Student: The target is a multi-ubiquitin domain-containing protein from Hyphomicrobiales: MTNDDKKDGHDKTITIVVNGTPHSVPKNDELTYAEVVTYFDPTYPQHPQTVYSVTYTRGDKPKEGTLSPGGSVKAKDGMDFHVIPTSES

The starting binder is a nanobody: EVQLVESGGGVVQPGGSLRLSCAASGFTVRTSIMYWYRQAAGIERELIASILFDDNKYYVDSVKGRFTISRDNSENTMYLQMNSLRAEDTGLYYCARLNPYAVGPGGSTLDDYAYWGQGTLVTVSS

The predicted pose of the binder on its target:
Amino acid sequence: MTNDDKKDGHDKTITIVVNGTPHSVPKNDELTYAEVVTYFDPTYPQHPQTVYSVTYTRGDKPKEGTLSPGGSVKAKDGMDFHVIPTSES
Amino acid sequence: EVQLVESGGGVVQPGGSLRLSCAASGFTVRTSIMYWYRQAAGIERELIASILFDDNKYYVDSVKGRFTISRDNSENTMYLQMNSLRAEDTGLYYCARLNPYAVGPGGSTLDDYAYWGQGTLVTVSS
């Protein structure tokens, strides 16, 4: 019996950066708006009136863009997210 | 379908310890953003701890150093170890999983941002 960590490809990780802070995420997953915002602010569900502006660089087609609420983007190693809280009523 | 079942609540004296469990089905705990919340009578649910994919963890100041969030990926279960319990820790404790497609504000409640269990009651009494 082996006790090695047998991994398939979805257990591999990549690094993304959110407002300068690196985070490990699963390789080949999509990252949703809610997930990226949570890496910025782990209290995210406690702020129901805050809207966040999410932009990124170093993506994969497109290389740069925005991430809208309810949306997702393909995860790529080295993606650089900027999350900015905005006010909205 | 996503289900979360909390257990391990009970009555304990101040200074005591409890470990809460959150058994998950319909998703993988290892790759999910998950939370513990608590709710005292007459107030809104309060986020007390969260755990991210790479085991980055957040704690609210009132529990930091006393509570530990963790998970056992082989049992698909999240835990909350609660030490040095105080009367103010009394409440209904919920585990939750981030809804990854939550759309944000618009009058939404916490129920729109996460999938929730039914809660387990913790009573700290002298």

Where do they meet?

Tutor: All structures and binding effects here are computed predictions, not measurements. Numbering is sequential along each chain, with no antibody scheme. The binder's CDR2 lies across target S24 to P26, Y39, P42 and T43. CDR1 and CDR3 share the target helix bearing A34, E35 and T38, and CDR3 also covers target T32, Y44, P45 and P48.

Student: What does R30N+F53L do?

Tutor: Predicted affinity is about the same, so the start remains the running best. Binder N30 gives up a salt bridge to target D11, while L53 keeps target V25 and shifts toward Y39. That bridge appears dispensable.

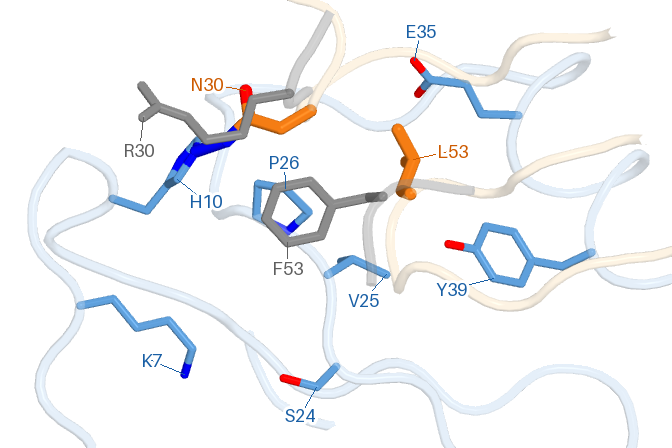
F53L and R30N near target V25, P26 and Y39, with old side chains gray, new ones orange and target residues blue. Only one of the repeated predictions is pictured each time, with dashes for its possible hydrogen bonds; only those that persist from model to model count as bonds in the text.

Student: And T31L+D54V+S108D?

Tutor: Predicted affinity is higher, making this the running best. Binder L31 packs against target D11 and P26, where threonine only grazed P26. V54 touches target S24 without aspartate's hydrogen bond, and D108 stays peripheral. A more hydrophobic edge may help, though no mutation is isolated.

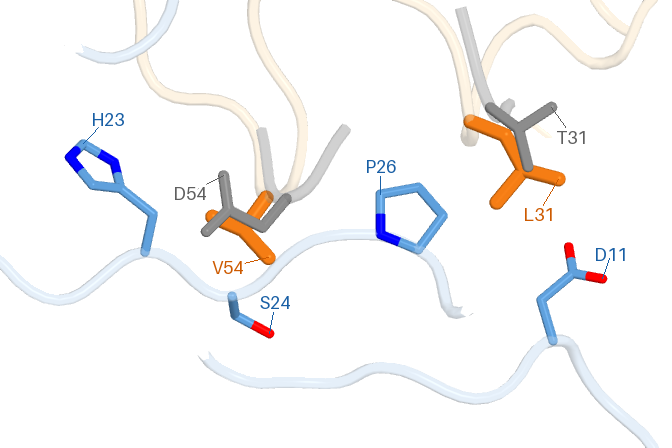
D54V and T31L with target D11, S24 and P26.

Student: What about Y58W+A102Y?

Tutor: Predicted affinity hardly moves, and neither is kept. Binder W58 covers target P42 and T43 as tyrosine did, and Y102 reaches target Y44 without evident benefit.

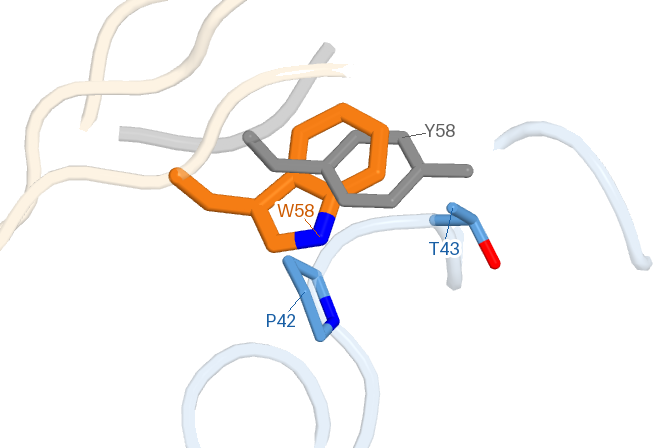
Y58W beside target P42 and T43.

Student: How does L52I+V54K+G107D fare?

Tutor: It roughly matches the running best in predicted affinity and is set aside. Binder I52 adds target T38 and P42, K54 leaves target S24, and D107 makes no steady contact. Gains and losses may cancel.

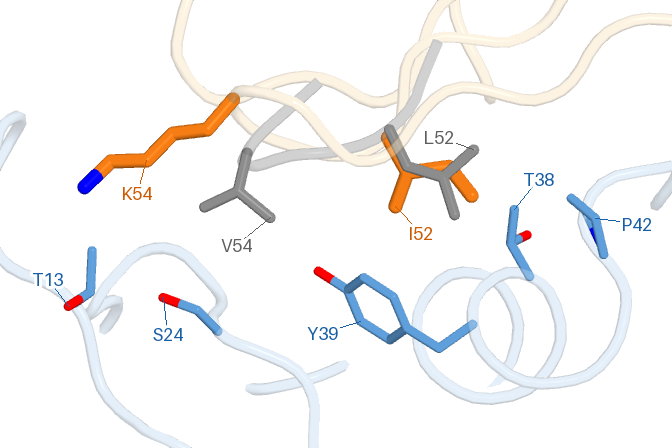
L52I and V54K with target S24, T38, Y39 and P42.

Student: And N56A+G104A?

Tutor: This variant has higher predicted affinity and becomes the running best. Neither alanine steadily touches the target, so direct contacts don't explain it. They may adjust loop shape, alanine being less flexible than glycine; elsewhere, binder L52 gains target T38 and F53 gains target E35.

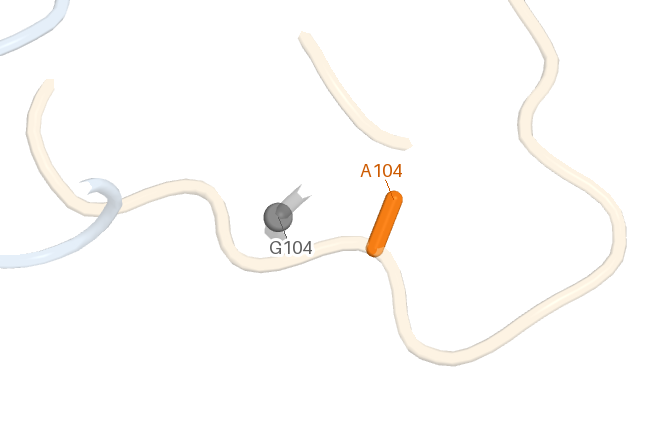
G104A, with the old binder laid onto the new pose.

Student: What happens with Y35G+Y58H+Y113L?

Tutor: Predicted affinity is far lower. Binder G35 loses packing on target P45 and a hydrogen bond to Y44's backbone. H58 loses target T43, and L113 loses target Y44. Shrinking three tyrosines probably leaves this stretch poorly covered.

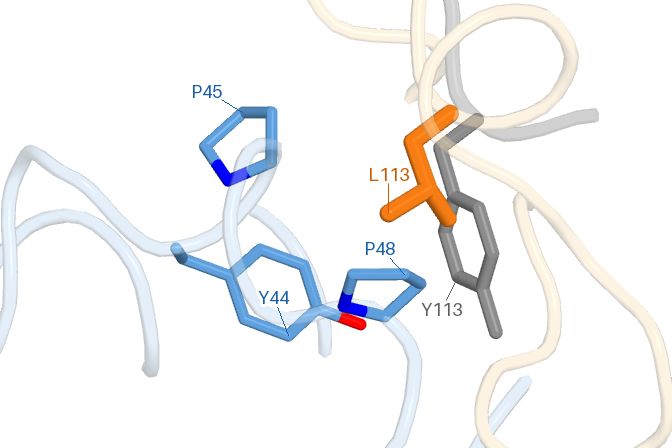
Y113L with target Y44, P45 and P48.

Student: And L52D+L110Y?

Tutor: Much lower predicted affinity, with no reliable placement of the binder. Its L52 lay against target T38 and Y39, and L110 against target P45 and Q46. Burying a charge or crowding in a ring could each be responsible.

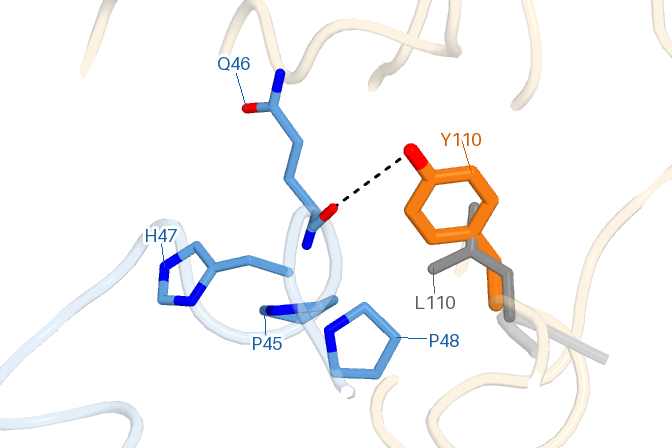
L110Y near target P45, Q46 and P48.

Student: What about L31S+F53M?

Tutor: Predicted affinity is essentially unchanged, and the running best stands. Binder M53 reproduces phenylalanine's contacts with target V25, P26, E35 and Y39, while S31 only brushes target P26. Neither the ring nor the leucine seems essential.

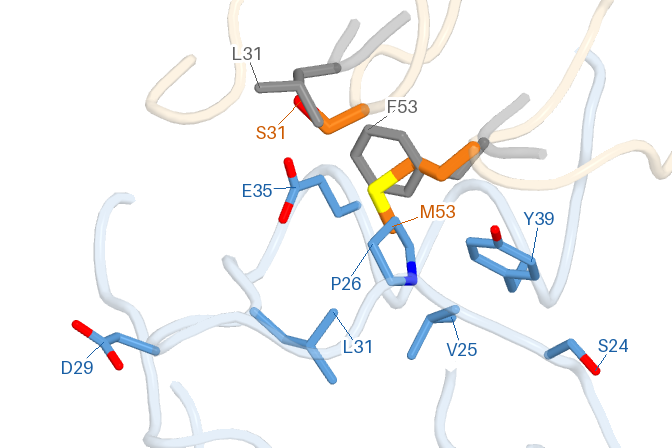
F53M and L31S with target V25, P26, E35 and Y39.

Student: And V54T+L98Q?

Tutor: This pair gives far lower predicted affinity. Binder Q98 trades packing on target E35 and Y44 for a hydrogen bond to T38, and T54 loses target V25. A polar bond seems a poor substitute for hydrophobic packing here.

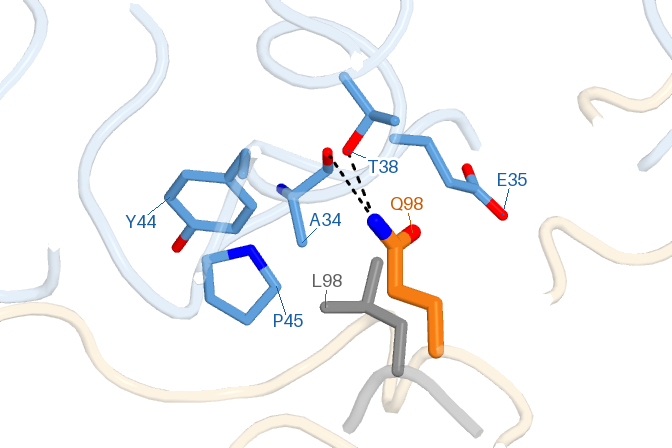
L98Q among target A34, E35, T38 and Y44.

Student: What if it is V54I+Y58R+L98Q?

Tutor: Predicted affinity is lower, though less drastically. Binder Q98 makes the same trade, R58 loses target T43, and I54 adds target P26. Glutamine is the common suspect, with isoleucine perhaps softening the loss.

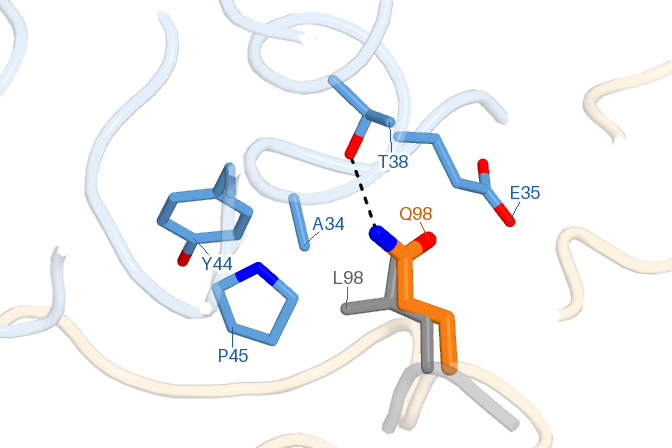
L98Q with target A34, T38, Y44 and P45.

Student: How about I33P+P100S?

Tutor: Predicted affinity ends up far lower. Binder P33 loses target E35, whereas S100 keeps proline's contacts and adds a hydrogen bond to that glutamate. Suspicion falls on P33, which could distort the backbone.

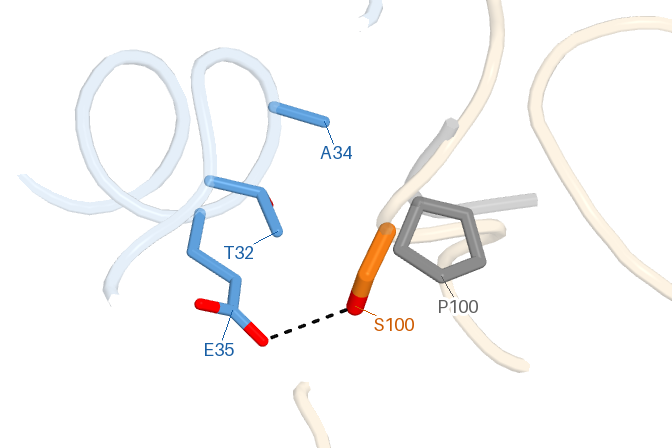
P100S beside target T32, A34 and E35.

Student: And L31T+L52I+V103A?

Tutor: Predicted affinity is lower. Binder T31 and I52 keep their partners, and A103 moves from target G70 to P69. Binder F53 loses its backbone hydrogen bond to target Y39, but the contacts reveal no clear cause.

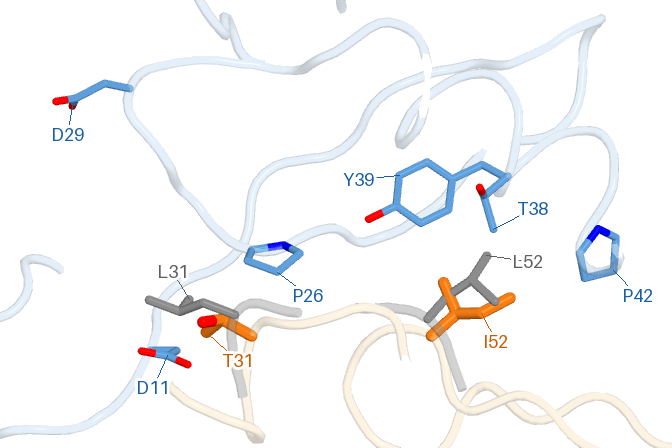
L52I and L31T with target P26, T38 and Y39.

Student: What does Y58W+L98I+Y113E do?

Tutor: It lowers predicted affinity greatly. Binder W58 keeps its contacts, but I98 loses target Y44, and E113 only skims target Y44 and P45, leaving P48. A carboxylate probably suits this aromatic, proline-rich surface poorly.

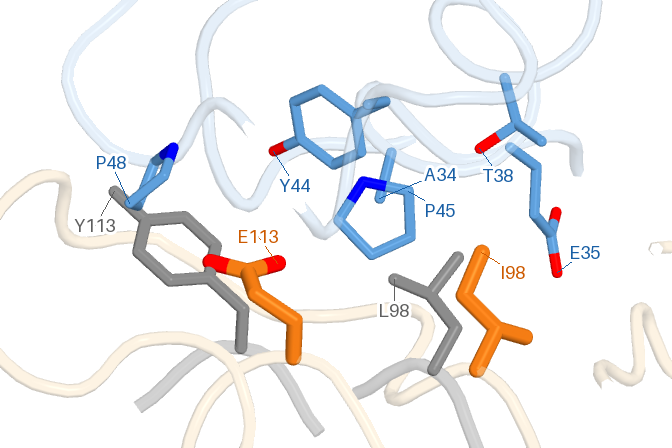
L98I and Y113E with target A34, Y44, P45 and P48.

Student: And I33L+Y101E+V103I?

Tutor: The result is lower predicted affinity. Binder L33 retains target E35 and T38, I103 shifts to target P69, and E101 loses tyrosine's packing on target T32. An acid may also be unwelcome near target E30 and E35.

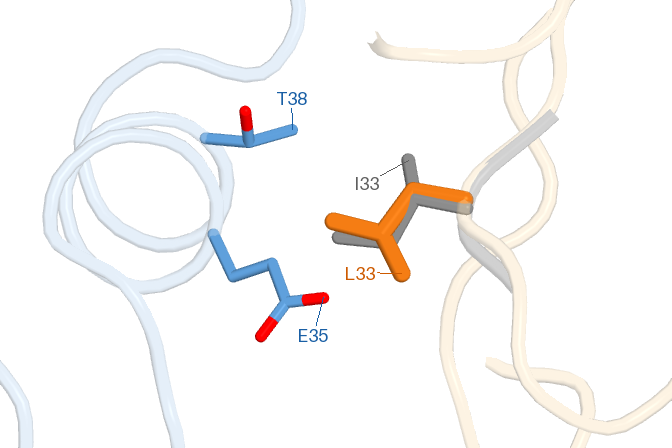
I33L against target E35 and T38.

Student: What about L31T+L52I+F53L?

Tutor: Predicted affinity comes out lower. Binder T31 and I52 hold their contacts, while L53 loses target E35 and the backbone hydrogen bond to Y39. L52I and F53L each appear in neutral variants, so context or the combination may matter.

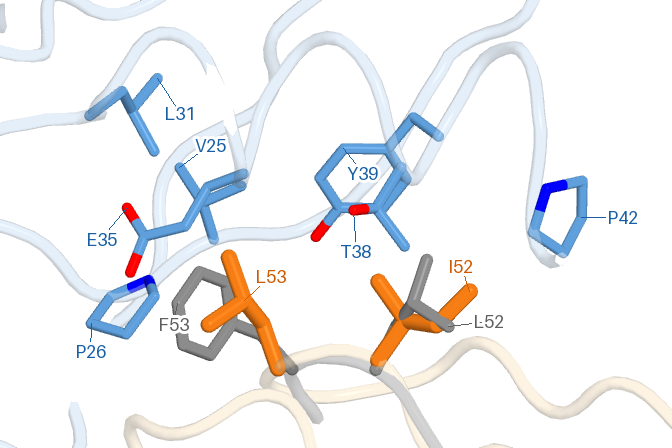
F53L and L52I with target V25, P26, E35 and Y39.

Student: And F53H+Y101D?

Tutor: Together they lower predicted affinity. Binder H53 gains hydrogen bonds to target E35 and Y39 but leaves V25, and D101 loses target T32. Again, polar bonds seem not to repay lost packing.

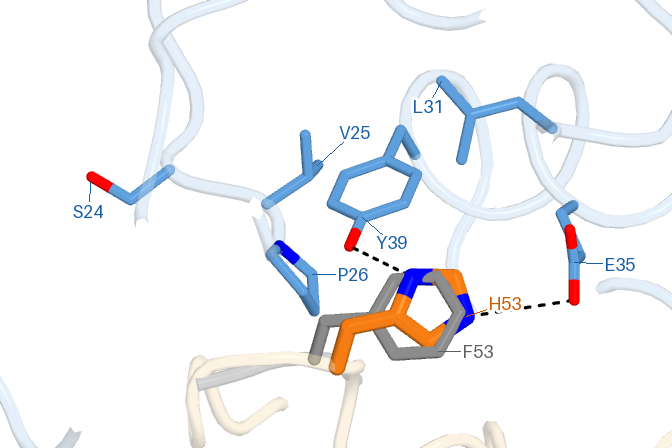
F53H among target V25, P26, E35 and Y39.

Student: How does L52I+V54P fare?

Tutor: Its predicted affinity is lower. Binder I52 adds target P42, but P54 scarcely reaches target S24, and neighbouring F53 loses target E35 and Y39. Proline may bend CDR2 out of position.

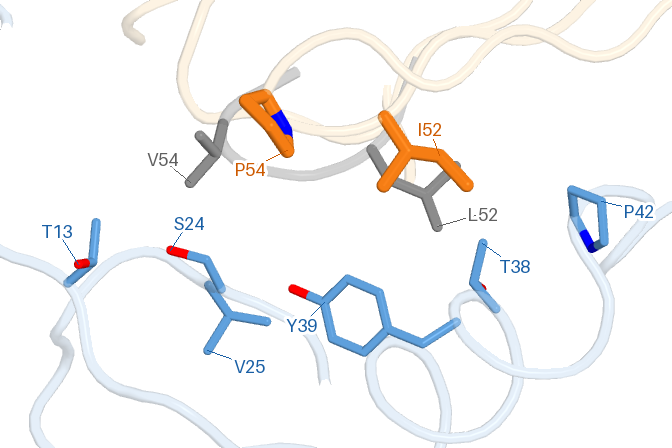
L52I and V54P with target S24, V25, Y39 and P42.

Student: And Y58R+L98W+P100K?

Tutor: Predicted affinity is much lower, and no dependable binding arrangement emerges. Binder L98 and P100 both sat against target E35, so bulkier replacements plausibly collide with that helix. R58's share is unclear.

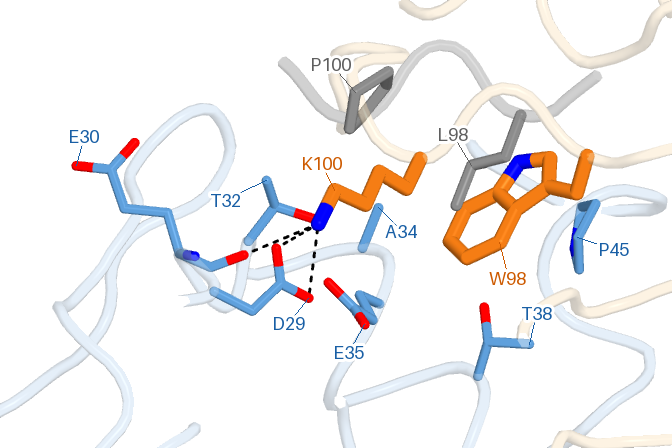
P100K and L98W near target T32, A34, E35 and T38.

Student: What about Y35L+P100A?

Tutor: Predicted affinity is higher, giving a new running best. Binder L35 keeps target P45 but drops the hydrogen bond to Y44, and A100 preserves proline's contacts. Binder framework residues join in: Y37 hydrogen-bonds to target P45's backbone, and L47 packs against target P45 and Q46. The smaller side chains may let the binder settle differently.

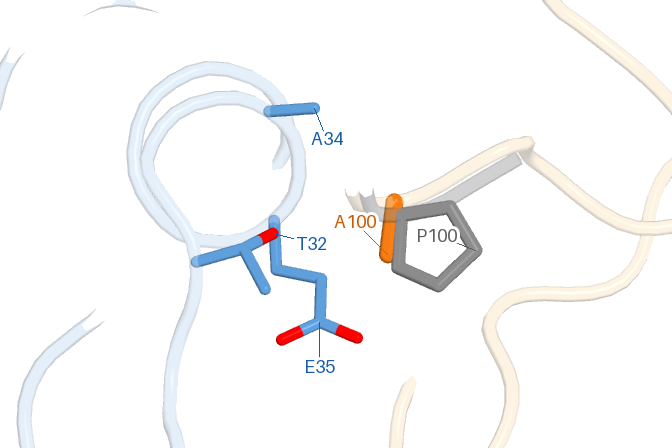
P100A beside target T32, A34 and E35.

Student: Which design is best overall?

Tutor: That one, carrying T31L+Y35L+D54V+N56A+P100A+G104A+S108D. Its modelled interface is confident, and its predicted affinity is far higher than the start's: EVQLVESGGGVVQPGGSLRLSCAASGFTVRLSIMLWYRQAAGIERELIASILFVDAKYYVDSVKGRFTISRDNSENTMYLQMNSLRAEDTGLYYCARLNAYAVAPGGDTLDDYAYWGQGTLVTVSS

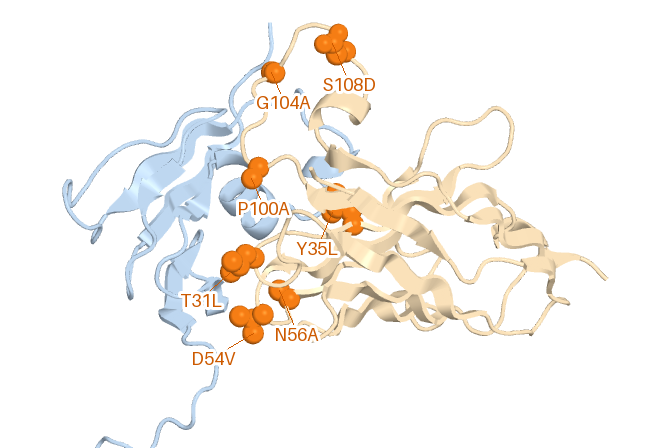
The final complex, with the target pale blue, the binder pale orange and side chains changed from the start as orange spheres.

Student: So what does this target want from a binder?

Tutor: The predictions favor well-fitted hydrophobic side chains over extra hydrogen bonds. At the centre, binder I33, L52 and L98 cover the target helix from A34 to Y39, with phenylalanine or methionine at binder position 53 reaching target V25 and P26. Binder L35, Y58, L110 and Y113 cover the target's proline-rich stretch from P42 to P48. Against target T32, they favor binder Y101 and a compact alanine or proline at 100. Binder A56 and A104 seem to help indirectly as a pair, while positions 30, 31 and 54 tolerate some variety.

The predictions argue against acids at binder positions 52, 101 and 113, glutamine or tryptophan at 98, glycine at 35, and proline at 33 or 54. Each comes alongside other mutations, so its individual cost remains an inference.